The starting design is a 69-residue minibinder that lays its strands, loops and helix against its target, an Activator of Hsp90 ATPase homologue 1/2-like C-terminal domain-containing protein from Chitinophagaceae. All structures and binding effects here are computed, not measured.

Target: MNNHFDWSRFVVRINIDAPAQKLYSSWATSEGMETWFLRLCEYTTKGGKLLAHPDSASKGDRYKFLWHGWPDETVEFGEIMEANGTDMFKFSFGKAGHCTVRILPSGKEQIVELEQDSIPTDEEGKALFHIGCKTGWTFYLANLKSMMEGEIDLRNRDVSLQNMLNS

Starting design: MRELVEIGMPSYEFNGVKIQTYFYRFDDNTVTMVLYVRKGDLKISVDQEDRIPDDELRDVLDLYKKRRR

Structure prediction before any mutation:
């Protein structure tokens, strides 16, 4: 039993030279998510209406995620748990728990902070959902910075390659 | 004080993008990861701020590496 380390949560942060609203939209809109993170992002209202690509998701909207480097069978469905329109966006993340994104001013830059919590703490949870997700989010936050500051996409899109950070 | 340790996480290069992962161990035997990404003049580093006890991390990493194969 770990008495010193909380395996049920982690935080990753990165500084990005970009406007706060652009960073918020990079999470809250399907077109934003697709620029740095997802091959396909669909946001759908509680009433079943698919949001237009530039429209911001709200609390209670549902999502479908597909990933570059993975086939369509690798899919995540979930729910937007909080979305304040400016600097906080929270979503469910399957068996891996919940993700909370915050955008924090830091001088002329923003800090994008991702916290994942409610992570299972058995062996599989520690390996796949704590270490695996933290490693993946570290890479994707680096890609967010790369896209915002230099428009260089770091993602591998070839499903035949193995041991890639985005897969 | 921290020191670089070899823990065997992915480091690779594709399409001119070089990605390197390093682990650093502190005096209290906790470990953190730093991801470095380079392409031309682009340089990005992401330091995971959480510190994980070295012995707990090694057991978890062994399972993680096996599950990625």
């Amino acid at each position: 039993m770990n008495n010193h380390f909380d395996w049920s949560r982690f935080v990753v942060r990165i500084n990005i030279d970009a406007p706060a609203q652009k960073l918020y939209s990079s999470w809250a809109t399907s077109e934003g998510m697709e620029t740095w993170f997802l091959r396909l992002c669909e946001y759908t209202t509680k009433g079943g209406k698919l949001l237009a690509h530039p429209d911001s998701a709200s609390k209670g909207d549902r999502y479908k995620f597909l990933w570059h480097g993975w086939p369509d069978e690798t899919v995540e469905f979930g729910e937007i748990m909080e979305a304040n329109g400016t600097d906080m966006f929270k979503f469910s993340f399957g068996k891996a728990g919940h993700c909370t994104v915050r955008i924090l001013p830091s001088g002329k830059e923003q800090i994008v902070e991702l916290e994942q919590d409610s992570i299972p703490t058995d062996e599989e949870g520690k390996a796949l959902f704590h270490i695996g997700c933290k490693t993946g989010w570290t890479f994707y936050l680096a890609n967010l910075k790369s896209m915002m500051e230099g428009e260089i996409d770091l993602r591998n899109r070839d499903v035949s390659l193995q041991n890639m950070l985005n897969s | 004080m921290r020191e670089l340790v070899e823990i065997g996480m992915p480091s690779y290069e594709f399409n001119g993008v070089k990605i390197q992962t390093y682990f650093y161990r502190f005096d209290d035997n906790t470990v953190t990861m730093v991801l470095y990404v380079r392409k031309g003049d682009l340089k990005i580093s992401v330091d995971q701020e959480d510190r994980i006890p070295d012995d707990e991390l090694r057991d978890v990493l062994d399972l993680y590496k096996k599950r990625r194969r």

The binder's strands cover the target's helical stretch from T138 to S146 and nearby loops. Its helix lies along target E123 to G132, while its loops reach target F5, W7, R13 and M164. Each mutant is built on the best design so far, called the template, and compared with it. Mutations are always in the binder.

Problem. Binder M9 grazes target T135, and R67 pairs with target E124 and rests on L128. How does the M9R, R67K mutant compare with the template in predicted affinity?

Solution. It falls short. R9 hydrogen-bonds to the backbone of target M164 and L165, but K67 loses the salt bridge and binder F14 loses its packing. These losses may outweigh the new bonds.

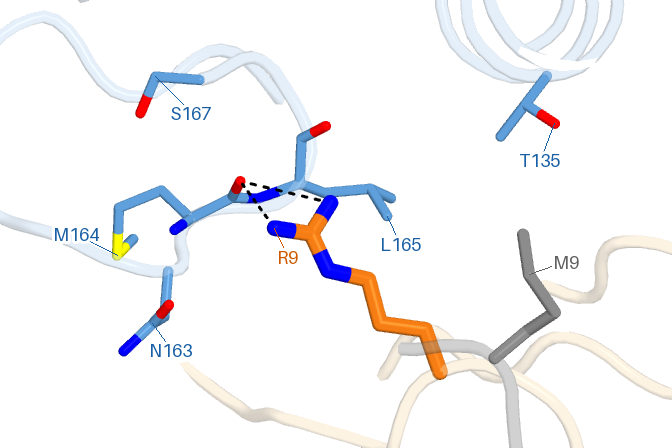
M9R beside target T135, M164 and L165, with the old side chain gray, the new one orange and target residues blue. Each close-up shows one of several predicted models, with close polar atoms joined by dashes; the description keeps to bonds found in a majority of the models.

Problem. Binder I52 sits on target F5 and W7, and Y64 on target A127, I131 and G132. What is the verdict on I52S with Y64R: tighter, looser or the same?

Solution. Much looser, by prediction, with no reliable placement of the binder. Both mutations put polar groups on largely nonpolar patches, so either could be responsible.

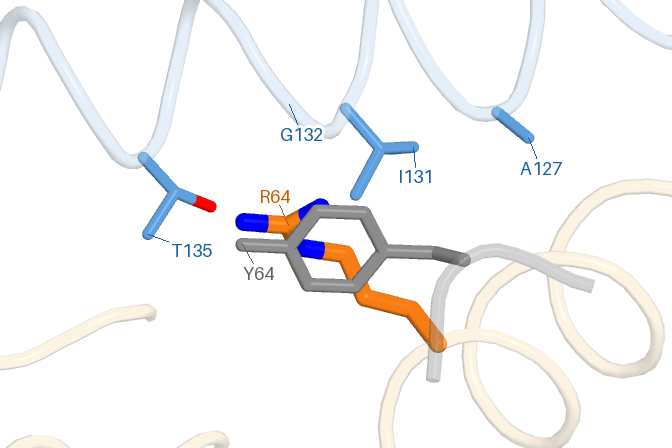
Y64R beside target A127, I131 and G132.

Problem. Binder I44 rests on target A142, K145 and S146, Y64 covers the target's I131 patch, and R68 bonds to the backbone of target M164. Do I44Y, Y64L and R68Y together favour binding or disfavour it?

Solution. They are predicted to disfavour it strongly. Y44 bonds to the backbone of target A142 but leaves S146, L64 keeps only target A127, and Y68 finds no lasting partner. Poorer coverage of the target's helices is a plausible cause.

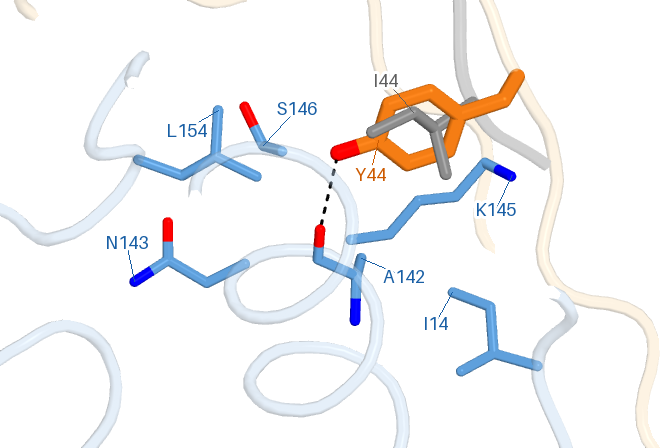
I44Y beside target A142, K145 and S146.

Problem. Binder Y12 lies against target M164 and L165, while Q48 touches target K134 and hydrogen-bonds to T138. Where does the Y12K, Q48F mutant stand against the template?

Solution. Its predicted affinity is far lower. K12 only brushes target Q162 and N163. F48 still touches target K134, but its ring cannot supply the bond to T138, which may account for part of the drop.

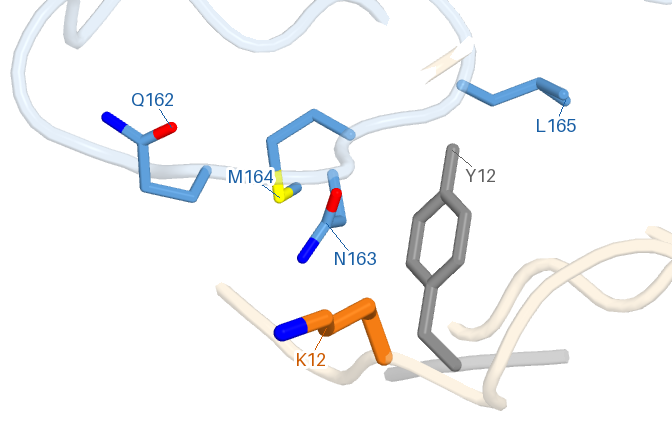
Y12K beside target Q162, N163, M164 and L165.

Problem. Binder K39 touches target I152, Y64 covers target A127, I131 and G132, and R68 bonds to the backbone of target M164. Is binding tighter, looser or unchanged with K39V, Y64N and R68W?

Solution. Looser, in the model. V39 keeps its contact, but N64 hardly reaches target A127, W68 has no stable partner, and binder F14 loses its packing. Asparagine is probably too small and polar to stand in for the ring.

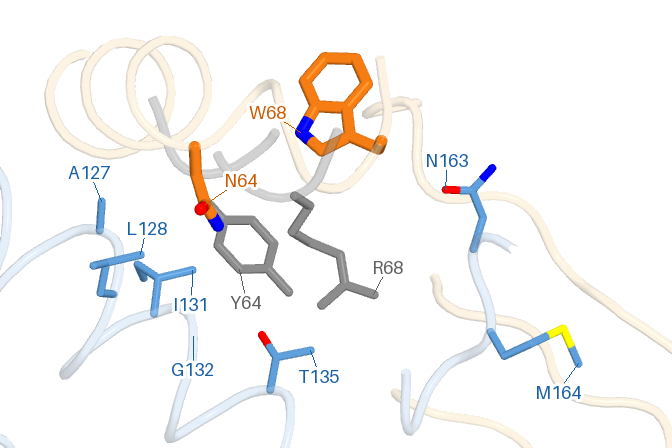
Y64N and R68W beside target A127, I131, G132 and M164.

Problem. Binder I44 sits on target A142, K145 and S146, P53 on target F5, and Y64 on the target's I131 patch. Do I44L, P53H and Y64H help binding or hinder it?

Solution. They are predicted to hinder it severely, and the binder has no dependable position. Three packing sites change shape or polarity together, so the blame cannot be divided.

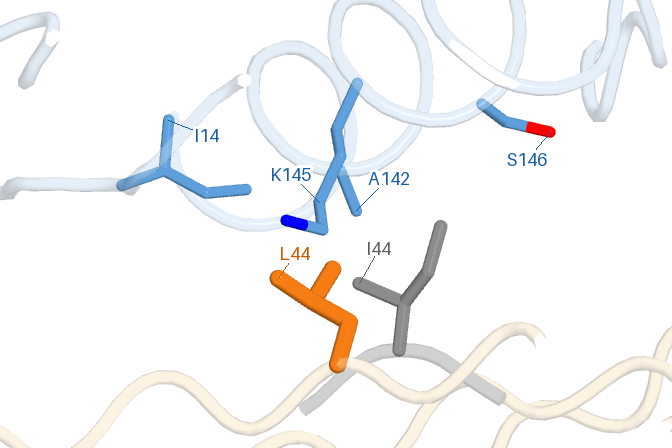
I44L beside target I14, A142, K145 and S146.

Problem. Binder M33 touches target T138, Q48 hydrogen-bonds to that same threonine, and R51 grazes target F5. How does the M33W, Q48E, R51K mutant measure up?

Solution. It falls far short in predicted affinity. W33 gains contacts with target I131, K134 and T135, and K51 changes little. However, E48 drops the T138 bond, binder I19 and L35 leave target F139, and the salt bridge to target R13 disappears. The bulky tryptophan may push its neighbours out of place.

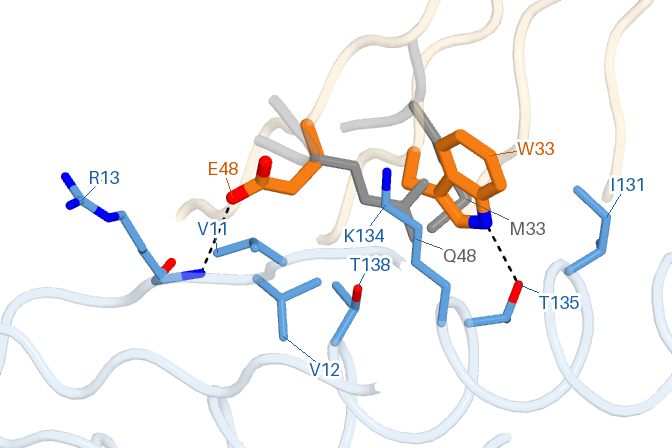
Q48E and M33W beside target I131, K134, T135 and T138.

Problem. Binder I19 lies on target F139 and L165, and L57 just reaches target I131. What is the verdict on I19V with L57W?

Solution. Tighter, by prediction, so this mutant becomes the template. V19 keeps both partners and adds target N166, while W57 makes no persistent target contact. The smaller valine may seat the strand better, though neither mutation is tested alone.

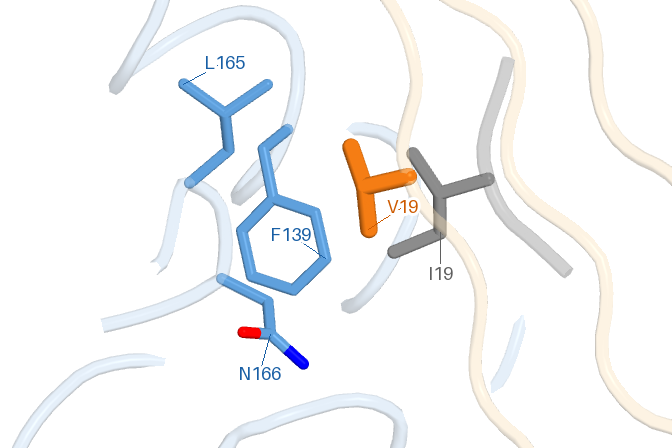
I19V beside target F139, L165 and N166.

Problem. In the current template, binder K39 rests on target L154, and E49 forms a salt bridge with target R13. Do K39Q and E49Q favour binding or disfavour it?

Solution. The prediction is that they disfavour it. Both glutamines only skim the target, and binder D50 also loses its salt bridge to target K134. Giving up these charge pairs probably contributes.

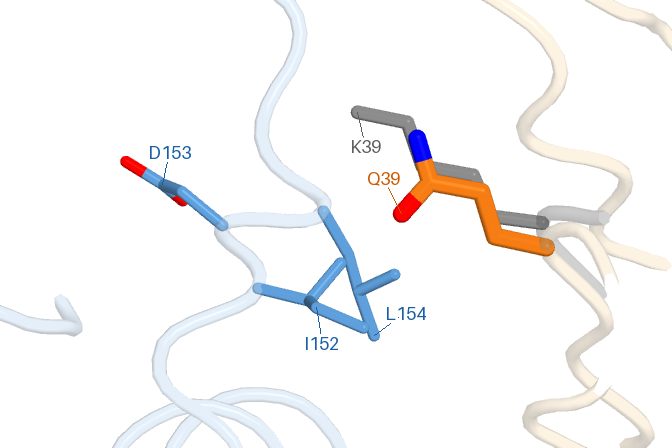
K39Q beside target I152, D153 and L154.

Problem. Binder E13 has no regular target partner, E56 hydrogen-bonds to target W7, and R67 pairs with target E124. How does the E13V, E56L, R67N mutant compare with the template?

Solution. Its predicted affinity is much lower, and no trustworthy arrangement emerges. Leucine cannot accept the hydrogen bond and asparagine cannot form the salt bridge, so two polar anchors are probably lost at once.

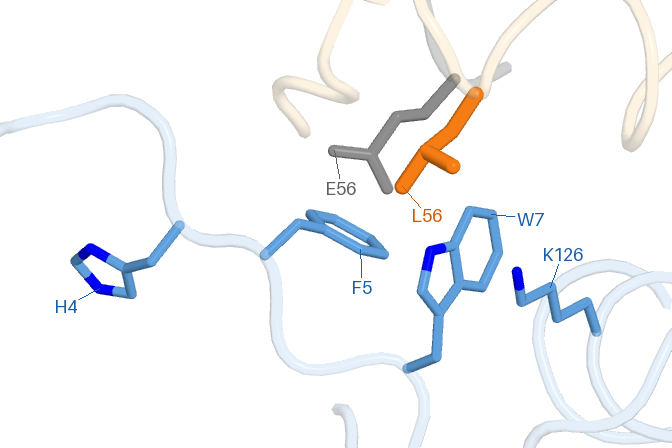
E56L beside target F5, W7 and K126.

Problem. Binder V17 touches target L154, I44 rests on target A142, K145 and S146, and E49 pairs with target R13. Tighter, looser or the same with V17L, I44V and E49D?

Solution. Far looser, as computed. L17 keeps its partner and D49 keeps the salt bridge, though not the packing on target R13. V44 leaves target S146, and binder V19 and L42 lose target F139 and I152 respectively. Even small changes in shape seem to unsettle the strands.

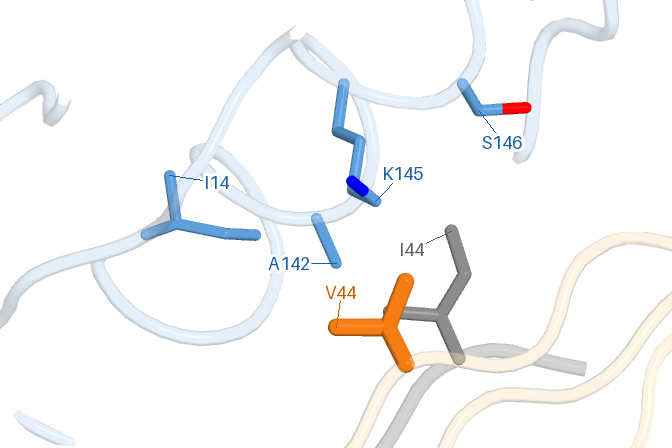
I44V beside target A142, K145 and S146.

Problem. Binder L35 lies on target T138 and F139, and L61 brushes target I131. Do L35R and L61E work for binding or against it?

Solution. Heavily against it, in the model, which cannot place the binder with confidence. Arginine would bury a charge beside target F139, a likely penalty, although E61 may contribute too.

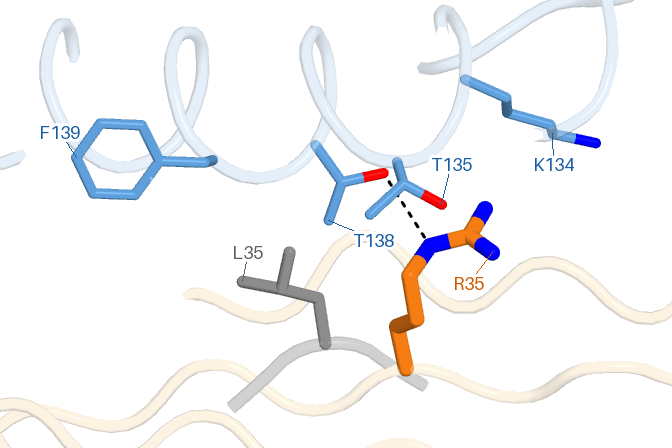
L35R beside target T135, T138 and F139.

Problem. Binder Q20 has no consistent target contact, T21 grazes target T135 and L165, and E49 pairs with target R13. How does the Q20M, T21F, E49Y mutant fare against the template?

Solution. It trails in predicted affinity. M20 still finds no partner, while F21 settles onto target T135 and L165. Y49 touches target R13 without a salt bridge, and the added packing may not repay that loss.

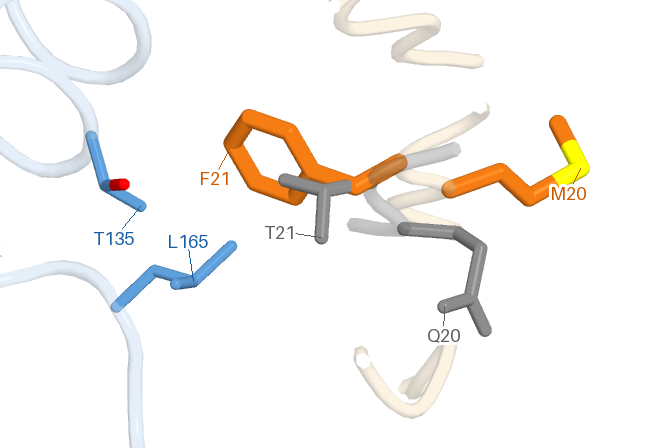
T21F and Q20M with target T135 and L165.

Problem. Binder V37 touches target L154, and I44 sits on target A142, K145 and S146. What is the verdict on V37I with I44V?

Solution. Much looser, by prediction. I37 adds target A142, but V44 makes only glancing contact and binder V19 again leaves target F139. Both mutants carrying I44V show that loss, suggesting that isoleucine helps seat the neighbouring strands.

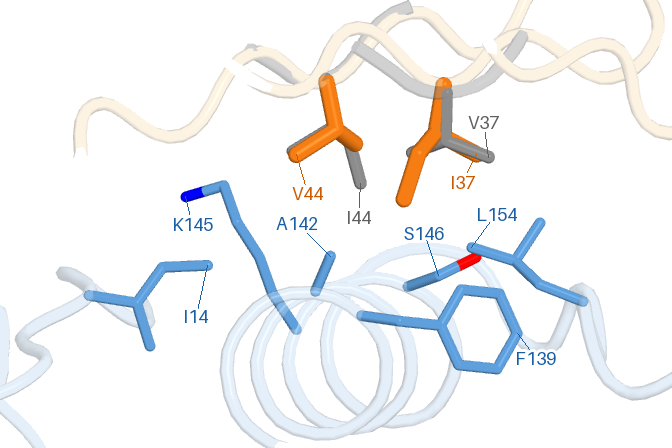
I44V and V37I beside target F139, A142, K145 and L154.

Problem. In the current template, binder Y12 only grazes target M164, and F14 and N15 have no lasting target contacts. Do Y12K, F14S and N15Q favour binding or disfavour it?

Solution. They are predicted to favour it, and all three pass into the template. K12 lies against target M164, S14 hydrogen-bonds to target N156, and Q15 stays unengaged. Trading an idle ring for a hydrogen bond may help. Y12K fared badly alongside Q48F, so its effect cannot be read from either mutant alone.

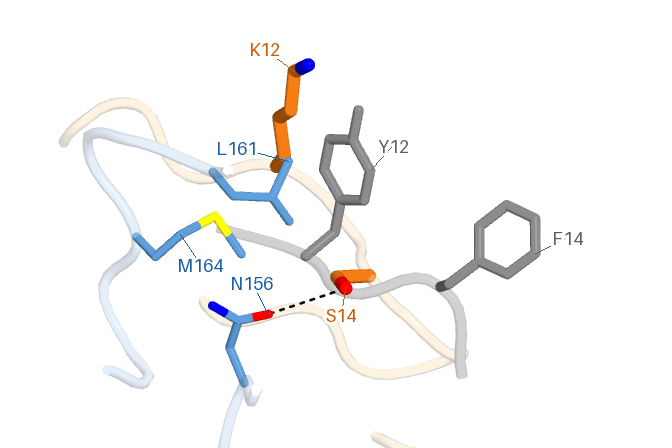
F14S and Y12K beside target N156, L161 and M164.

Problem. Binder S14 bonds to target N156, and V60 nestles among target W7, K126, A127 and I131. How does the S14G, V60I mutant compare with the template?

Solution. It falls well short in predicted affinity. G14 loses the bond, and I60 trades target I131 for E123. The missing hydroxyl, crowding by the larger isoleucine, or both could explain this.

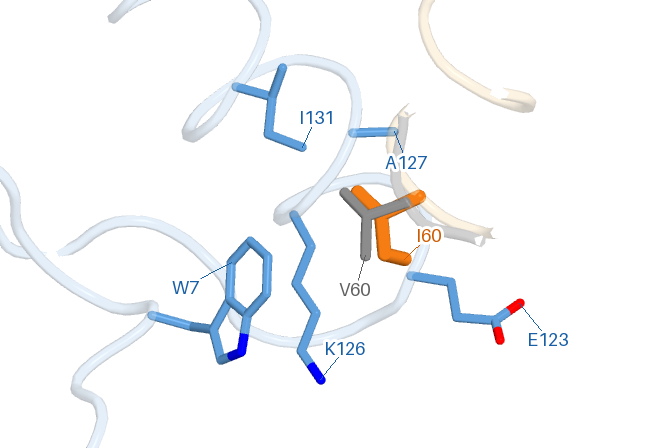
V60I beside target W7, E123, K126, A127 and I131.

Problem. Binder S11 bonds to the backbone of target L165, and L42 touches target I152 and L154. Binder R69 rests on target W70 and bonds to the backbone of target G69, L161 and N163. Is binding tighter, looser or the same with S11A, L42M and R69Q?

Solution. Looser, as modelled. M42 keeps both partners, but A11 disengages and Q69 merely brushes target N163. The lost hydrogen bonds are the likeliest cause.

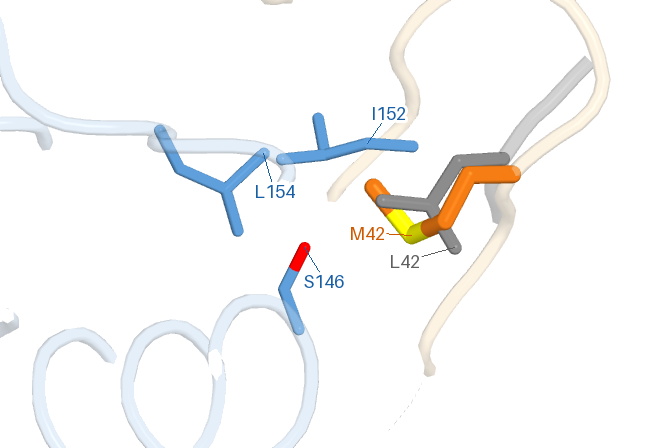
L42M beside target S146, I152 and L154.

Problem. Binder S11 touches target L165 and bonds to its backbone, while R51 grazes target F5. Do S11N and R51A help binding or hinder it?

Solution. They are predicted to hinder it greatly. N11 keeps the bond and adds target M164, and A51 still grazes target F5. Binder I44 leaves target K145, but the contacts do not explain so large a drop.

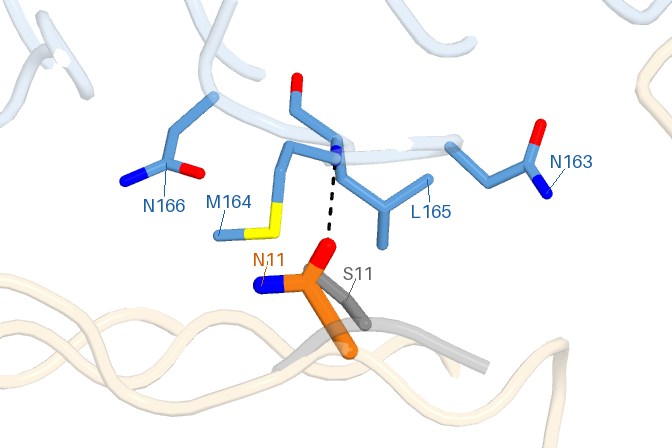
S11N beside target N163, M164, L165 and N166.

The best design carries Y12K, F14S, N15Q, I19V and L57W. It is predicted to bind far better than the starting design, and its interface is modelled with confidence.

Final design: MRELVEIGMPSKESQGVKVQTYFYRFDDNTVTMVLYVRKGDLKISVDQEDRIPDDEWRDVLDLYKKRRR

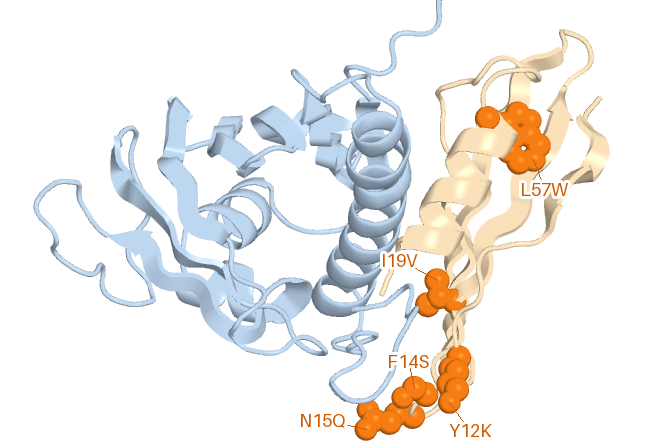
The final complex, with the target pale blue, the binder pale orange and side chains that differ from the start as orange spheres.

The predictions favour a closely fitted nonpolar core, though mutations always come in groups, so each preference is an inference. On the binder's strands, that means V19 and L35 against target F139, I44 against target A142, K145 and S146, and V17, V37 and L42 around target L154. On its helix, it means compact V60 by target W7 and I131, and aromatic Y64 over target A127, I131 and G132. Binder I52 and P53 cover target F5.

Around this core, the predictions favour specific polar partners: binder Q48 for target T138, E49 for target R13, D50 for target K134, E56 for target W7 and R67 for target E124. Small hydroxyl side chains at binder positions 11 and 14 suit the target's L165 backbone and N156, while binder R69 reaches backbone groups nearby.

The predictions argue against putting charge into the core, replacing binder I44 or Y64 even with similar residues, and gaining bulk or packing at the cost of an existing hydrogen bond or salt bridge.